# Shaping a nanobody against an ArnR1-like winged helix protein

The target is an ArnR1-like winged helix-turn-helix domain-containing protein from a Candidatus Verstraetearchaeota archaeon.

Target sequence: MAEESEDVKKAIEYLNEYWSVGILRFFSDLKMMGVSDPKAVLRALVEKGYVELTSSGVVNATDKLPKVKKAKTLADLLGF

Starting nanobody, numbered sequentially along the chain: QVQLQESGGGLVQAGGSLRLSCAASGRTFSIDVMGWFRQAPGTEREFVAAIETSSGTTYYADSVKGRFTISIDKAKNTVYLQMNSLKPEDTAVYYCAAIELLPSGGGIFYWGQGTQVTVSS

Every structure and change in binding here is a computed prediction, not a measurement.

## Trial 1: Binder position 109

The mutation is leucine in place of Phe109, and the predicted hold on the target is far looser. In the starting design, this CDR3 residue makes a main-chain hydrogen bond with target Lys67 and rests against Lys69 and Leu77. With leucine, the binder cannot be placed reliably. Leucine is still hydrophobic, so the ring's size or flat face probably matters.

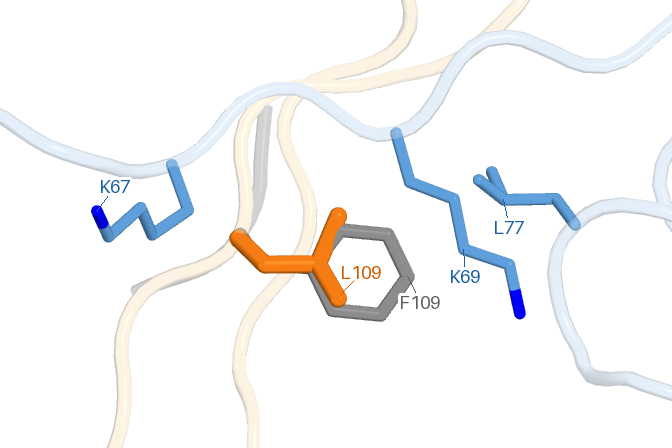
Leucine (orange) in place of binder Phe109 (gray), with target Lys67, Lys69 and Leu77 in blue. Only one of the repeated predictions is pictured each time, with dashes for its possible hydrogen bonds; the text counts only contacts that most of the models share.

## Trial 2: Binder positions 99, 108 and 110

The binder with leucine in place of Ile99, proline in place of Ile108 and leucine in place of Tyr110 is predicted to be much weaker than the parent. The parent's Ile108 sits against target Lys9, Ile12 and Pro66, and its Tyr110 also meets Pro66. No dependable model of the variant complex emerges. Proline could distort the backbone beside binder Phe109, but the mutations' effects cannot be separated.

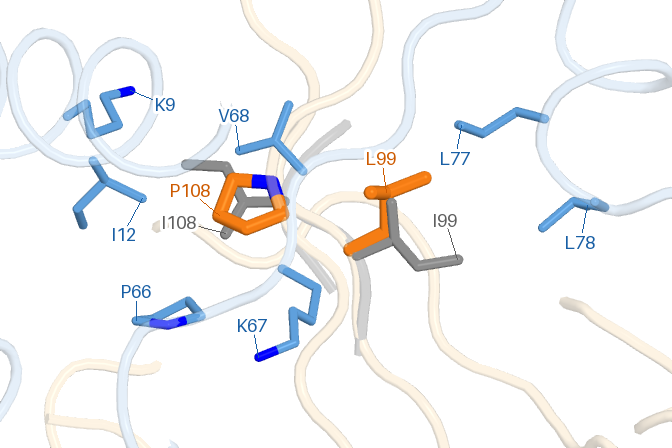
Proline in place of Ile108 and leucine in place of Ile99, laid onto the parent's pose, with target Lys9, Ile12, Pro66 and Leu77.

## Trial 3: Binder position 99

Owing to asparagine in place of Ile99, the modelled complex weakens sharply. The isoleucine only grazes target Leu77 and Leu78, yet the variant has no well-defined binding mode. Such light contacts hardly explain the loss; perhaps the hydrophobic side chain supports the base of CDR3.

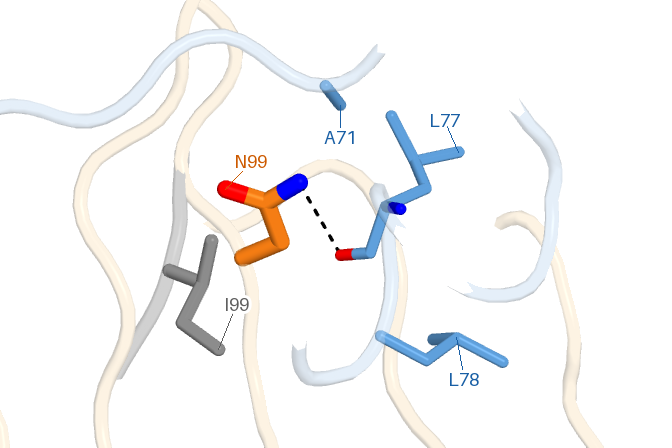
Asparagine in place of Ile99, with target Ala71, Leu77 and Leu78.

## Trial 4: Binder position 107

When it comes to tryptophan in place of Gly107, predicted binding gets better. Glycine offers only a main-chain hydrogen bond with target Lys69. Tryptophan keeps it, adds a hydrogen bond to the backbone of target Ala71, and lies against Ala71, Thr73, Leu74 and Leu77. The broad indole probably covers a largely nonpolar patch that glycine leaves open.

Binder Val33, Tyr59 and Ile99 also gain contacts with target Leu74, Leu78 and Leu77, respectively. In exchange, binder Phe37 loses target Leu78, and binder Gly106 loses its backbone bond to Ala71. This variant becomes the parent.

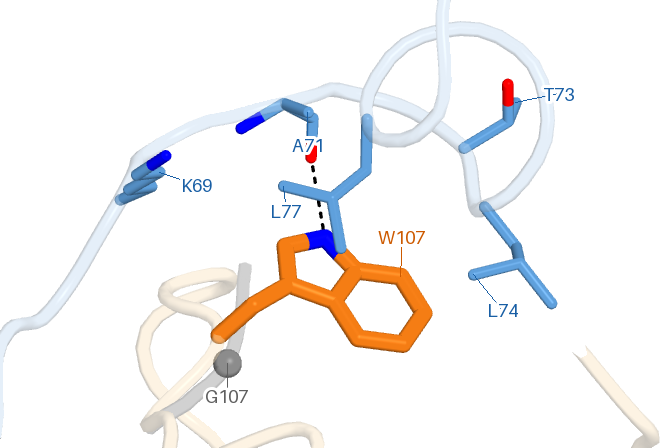
Tryptophan in place of Gly107, with target Lys69, Ala71, Thr73, Leu74 and Leu77.

## Trial 5: Binder position 50

Versus the parent, the design with valine in place of Ala50 is expected to bind about equally well. This CDR2 alanine just brushes target Leu78, whereas valine settles against it. The added contact brings no clear benefit, so alanine stays.

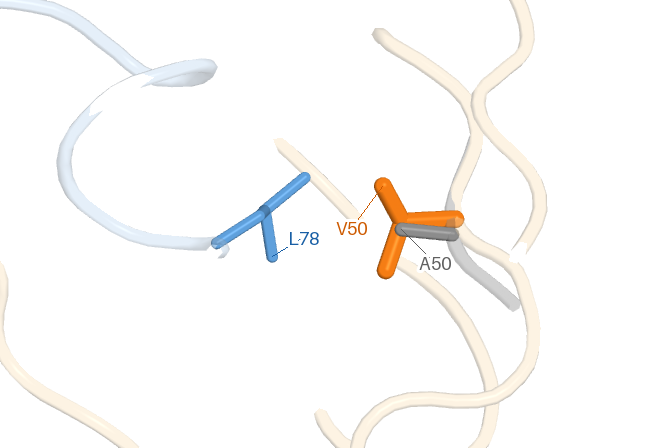
Valine in place of Ala50, with target Leu78.

## Trial 6: Binder positions 27, 104 and 106

For phenylalanine in place of Arg27, aspartate in place of Ser104 and valine in place of Gly106, computed binding is lower. The serine's hydrogen bond to target Glu13 disappears, and aspartate is a poor partner for another carboxylate. The phenylalanine finds no lasting contact, and binder Ile99 loses target Leu77.

There are gains too: valine meets target Glu13, Val68 and Lys70, binder Phe29 reaches target Glu4 and Lys9, and binder Gly105 bonds to the backbone of target Ala71. These apparently do not cover the cost, which cannot be assigned to one mutation.

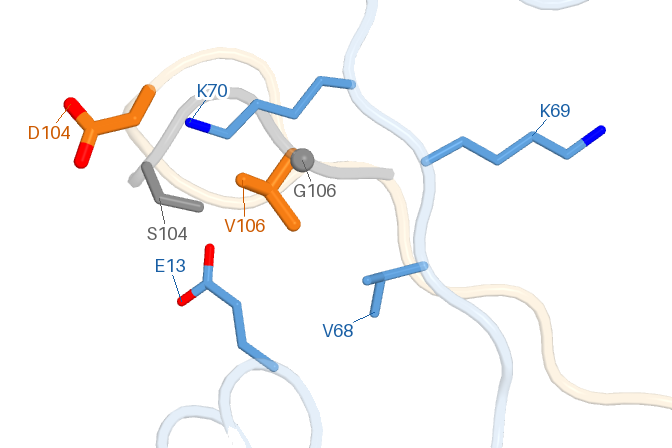
Valine in place of Gly106 and aspartate in place of Ser104, with target Glu13, Val68, Lys69 and Lys70.

## Trial 7: Binder positions 50, 108 and 109

The mutations are serine in place of Ala50 and leucine in place of both Ile108 and Phe109, and the predicted grip is much looser. In this parent, Ile108 touches target Val68, while Phe109 still lies against target Lys69 and Leu77. The variant's contacts are too uncertain to read. Leucine at 109 is damaging alone in trial 1, making it the likeliest cause.

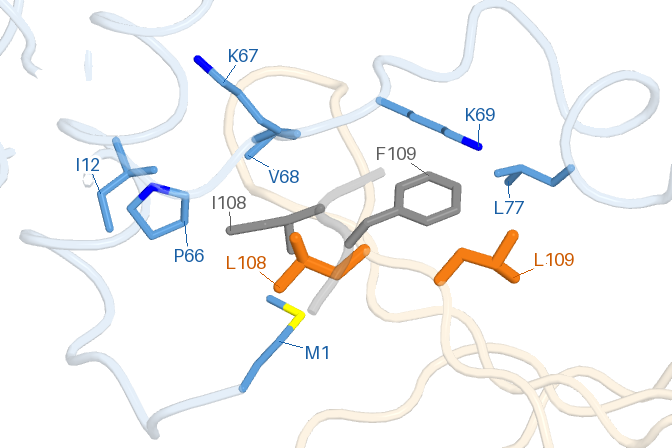
Leucine in place of both Ile108 and Phe109, with target Pro66, Lys67, Val68, Lys69 and Leu77.

## Trial 8: Binder positions 27, 59 and 107

The binder with glutamine in place of Arg27, methionine in place of Tyr59 and glutamate in place of Trp107 is modelled as far weaker than the parent. It has no convincing placement on the target. Two aromatics are gone: the tyrosine that covers target Leu74, Leu78 and Phe80, and the tryptophan beside Leu74 and Leu77. A carboxylate should suit that oily surface badly, though its effect is not isolated.

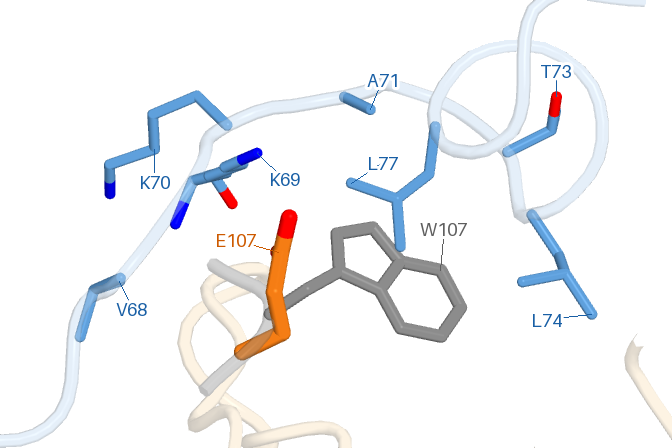
Glutamate in place of Trp107, laid onto the parent's pose, with target Lys69, Ala71, Thr73, Leu74 and Leu77.

## Trial 9: Binder positions 27, 104 and 108

With valine in place of Arg27, histidine in place of Ser104 and glutamine in place of Ile108, the predicted complex weakens greatly. Its geometry is unresolved. Histidine may not reproduce the serine's hydrogen bond to target Glu13, and glutamine puts a polar amide where isoleucine meets target Val68. Either could contribute.

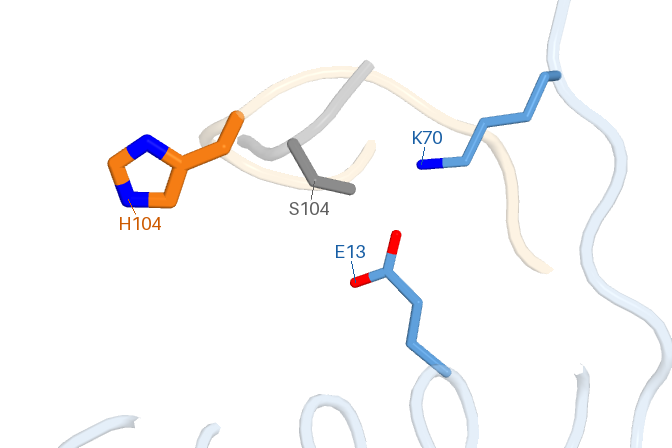
Histidine in place of Ser104, laid onto the parent's pose, with target Glu13 and Lys70.

## Trial 10: Binder position 109

As for aspartate in place of Phe109, computed binding gets far worse. An acid might look attractive near target Lys67 and Lys69, but no trustworthy pose results. The parent engages the first lysine through its backbone and presumably the second through its aliphatic stem. Aspartate cannot supply the ring's nonpolar contact there or with target Leu77.

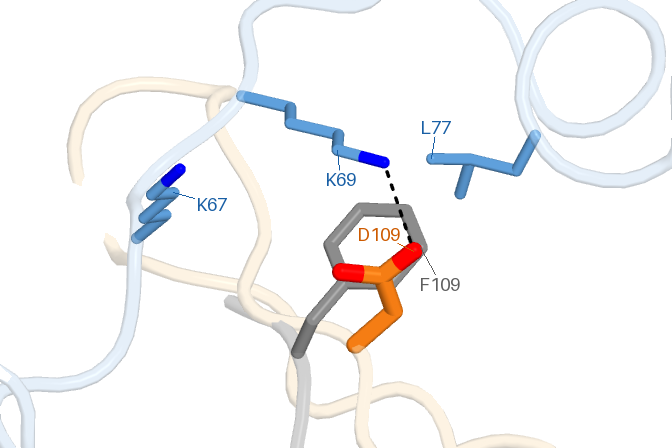
Aspartate in place of Phe109, with target Lys67, Lys69 and Leu77.

## Trial 11: Binder position 102

Versus the parent, the design with tyrosine in place of Leu102 is predicted to bind much worse. The leucine leans on target Lys9 in this parent, while the variant cannot be positioned with any certainty. The longer, rigid side chain may not fit against that helix.

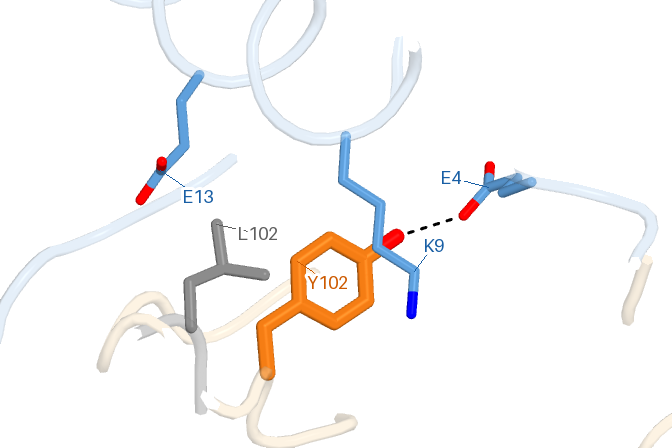
Tyrosine in place of Leu102, with target Glu4, Lys9 and Glu13.

## Trial 12: Binder positions 26, 103 and 108

For aspartate in place of Gly26, lysine in place of Pro103 and leucine in place of Ile108, predicted binding is higher. Leucine contacts target Pro66 as well as the Val68 that isoleucine reaches. The lysine only skims target Glu6, and the aspartate makes no persistent contact. Binder Leu102 gains target Val68, while it and binder Glu100 lose their packing against target Lys9.

A better fit at 108 is plausible, but removing the proline could also let CDR3 relax, and no mutation can take the credit alone. All three pass into the new parent.

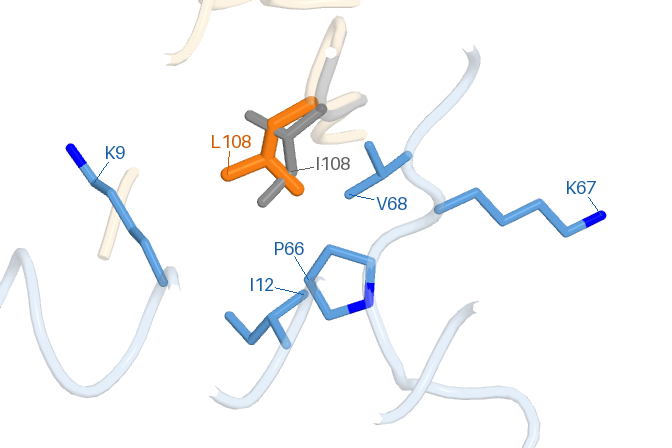
Leucine in place of Ile108, with target Lys9, Ile12, Pro66, Lys67 and Val68.

## Trial 13: Binder position 106

The mutation is arginine in place of Gly106, and the modelled hold is far looser. Glycine makes only glancing contacts. Arginine forms a salt bridge with target Glu17 but brings its positive charge close to target Lys70. The binder shifts, its Trp107 losing both hydrogen bond and packing with target Ala71, and its Leu102 losing target Val68. Repulsion and displacement seem to outweigh the new ion pair.

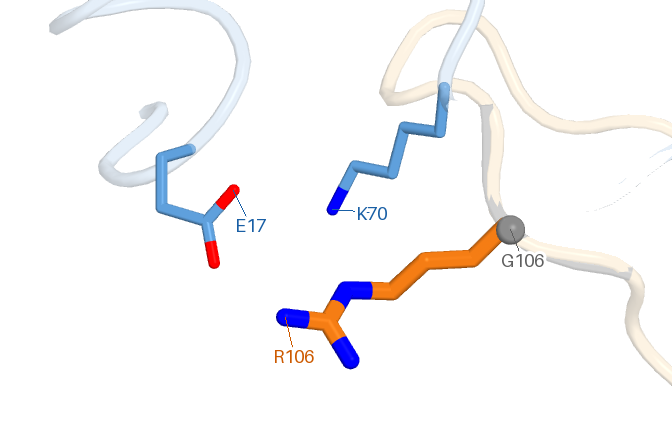
Arginine in place of Gly106, with the parent laid onto the new pose and target Glu17 and Lys70 drawn.

## Trial 14: Binder positions 33, 102 and 108

The binder with isoleucine in place of Val33, tyrosine in place of Leu102 and methionine in place of Leu108 is expected to be much weaker than the parent. The replaced residues together touch target Leu74, Glu13, Pro66 and Val68, and the variant gives no credible arrangement to compare. Tyrosine is the main suspect, given its effect alone in trial 11.

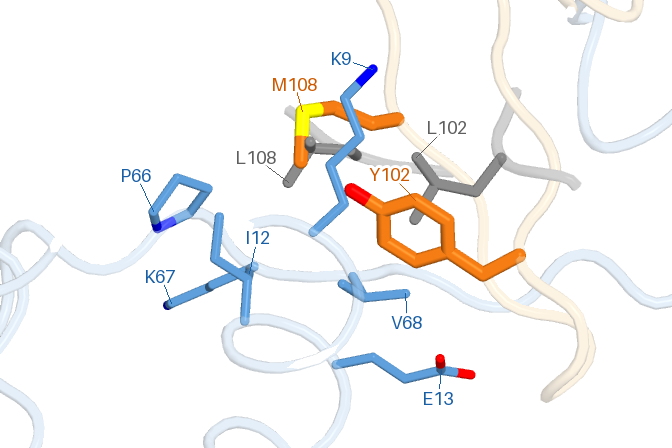
Tyrosine in place of Leu102 and methionine in place of Leu108, with target Lys9, Glu13, Pro66 and Val68.

## Trial 15: Binder position 108

Owing to phenylalanine in place of Leu108, the computed complex weakens severely. The ring keeps leucine's contacts with target Pro66 and Val68 and adds Lys9 and Ile12, while binder Leu102 loses Val68. Crowding is possible, but the contacts alone do not explain so large a drop.

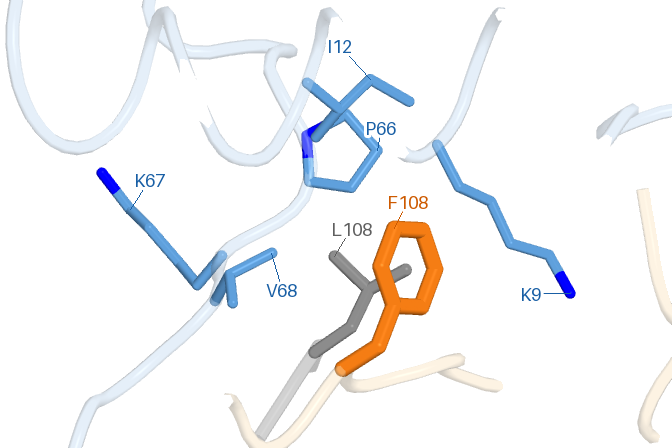
Phenylalanine in place of Leu108, with target Lys9, Ile12, Pro66 and Val68.

## Trial 16: Binder position 108

When it comes to tyrosine in place of Leu108, predicted binding gets far worse. Tyrosine retains target Pro66 and Val68, reaches Ile12 and hydrogen-bonds to Glu4, but binder Leu102 again loses Val68. Both aromatics fare badly, suggesting that this site suits a smaller aliphatic side chain.

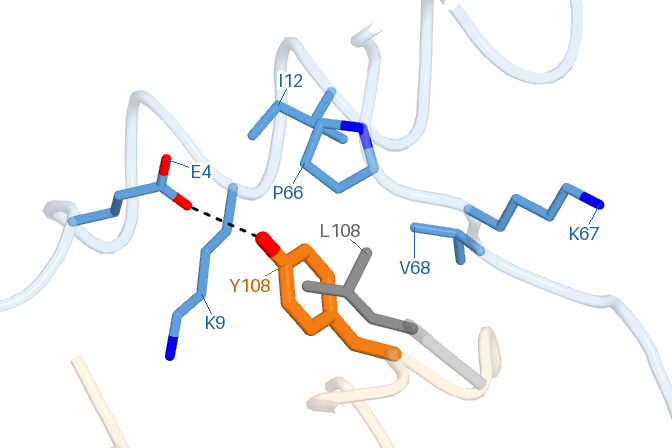
Tyrosine in place of Leu108, with target Glu4, Ile12, Pro66 and Val68.

## What the target wants from a binder

The best design is that of trial 12, carrying Asp26, Lys103 and Leu108 along with Trp107 from trial 4. It is predicted to bind far better than the starting nanobody, with moderate confidence in the modelled interface.

Final sequence: QVQLQESGGGLVQAGGSLRLSCAASDRTFSIDVMGWFRQAPGTEREFVAAIETSSGTTYYADSVKGRFTISIDKAKNTVYLQMNSLKPEDTAVYYCAAIELLKSGGWLFYWGQGTQVTVSS

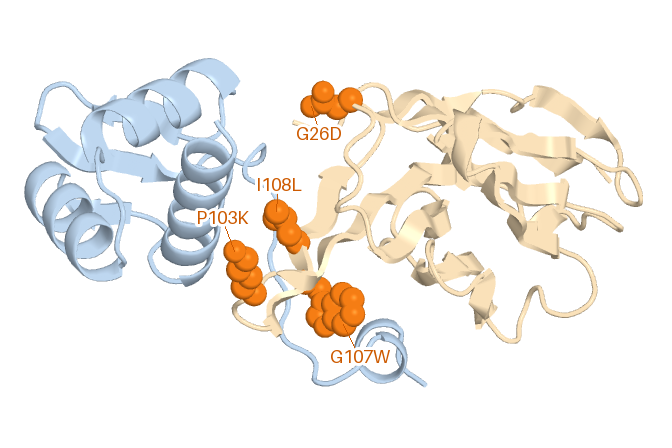
The final complex, with the target pale blue, the binder pale orange and side chains that differ from the start as orange spheres.

The predictions favor a CDR3 that pairs its backbone with target Lys67 and Lys69 and presents tryptophan at 107, a branched aliphatic such as leucine at 108, and phenylalanine at 109. They also favor covering the target's hydrophobic Leu74, Leu77, Leu78 and Phe80, a job those two rings share chiefly with binder Val33, Phe47, Tyr59 and Ile99. Along the target's N-terminal helix, the best model keeps a salt bridge from binder Glu100 to target Lys9, with binder Leu102 and Ser104 meeting target Glu13.

On the binder, the predictions argue against leucine or aspartate at 109, asparagine at 99, tyrosine at 102, aromatic rings at 108 and arginine at 106. An extra contact, even a salt bridge, appears to be a poor trade when it disturbs the fit of neighboring CDR3 residues.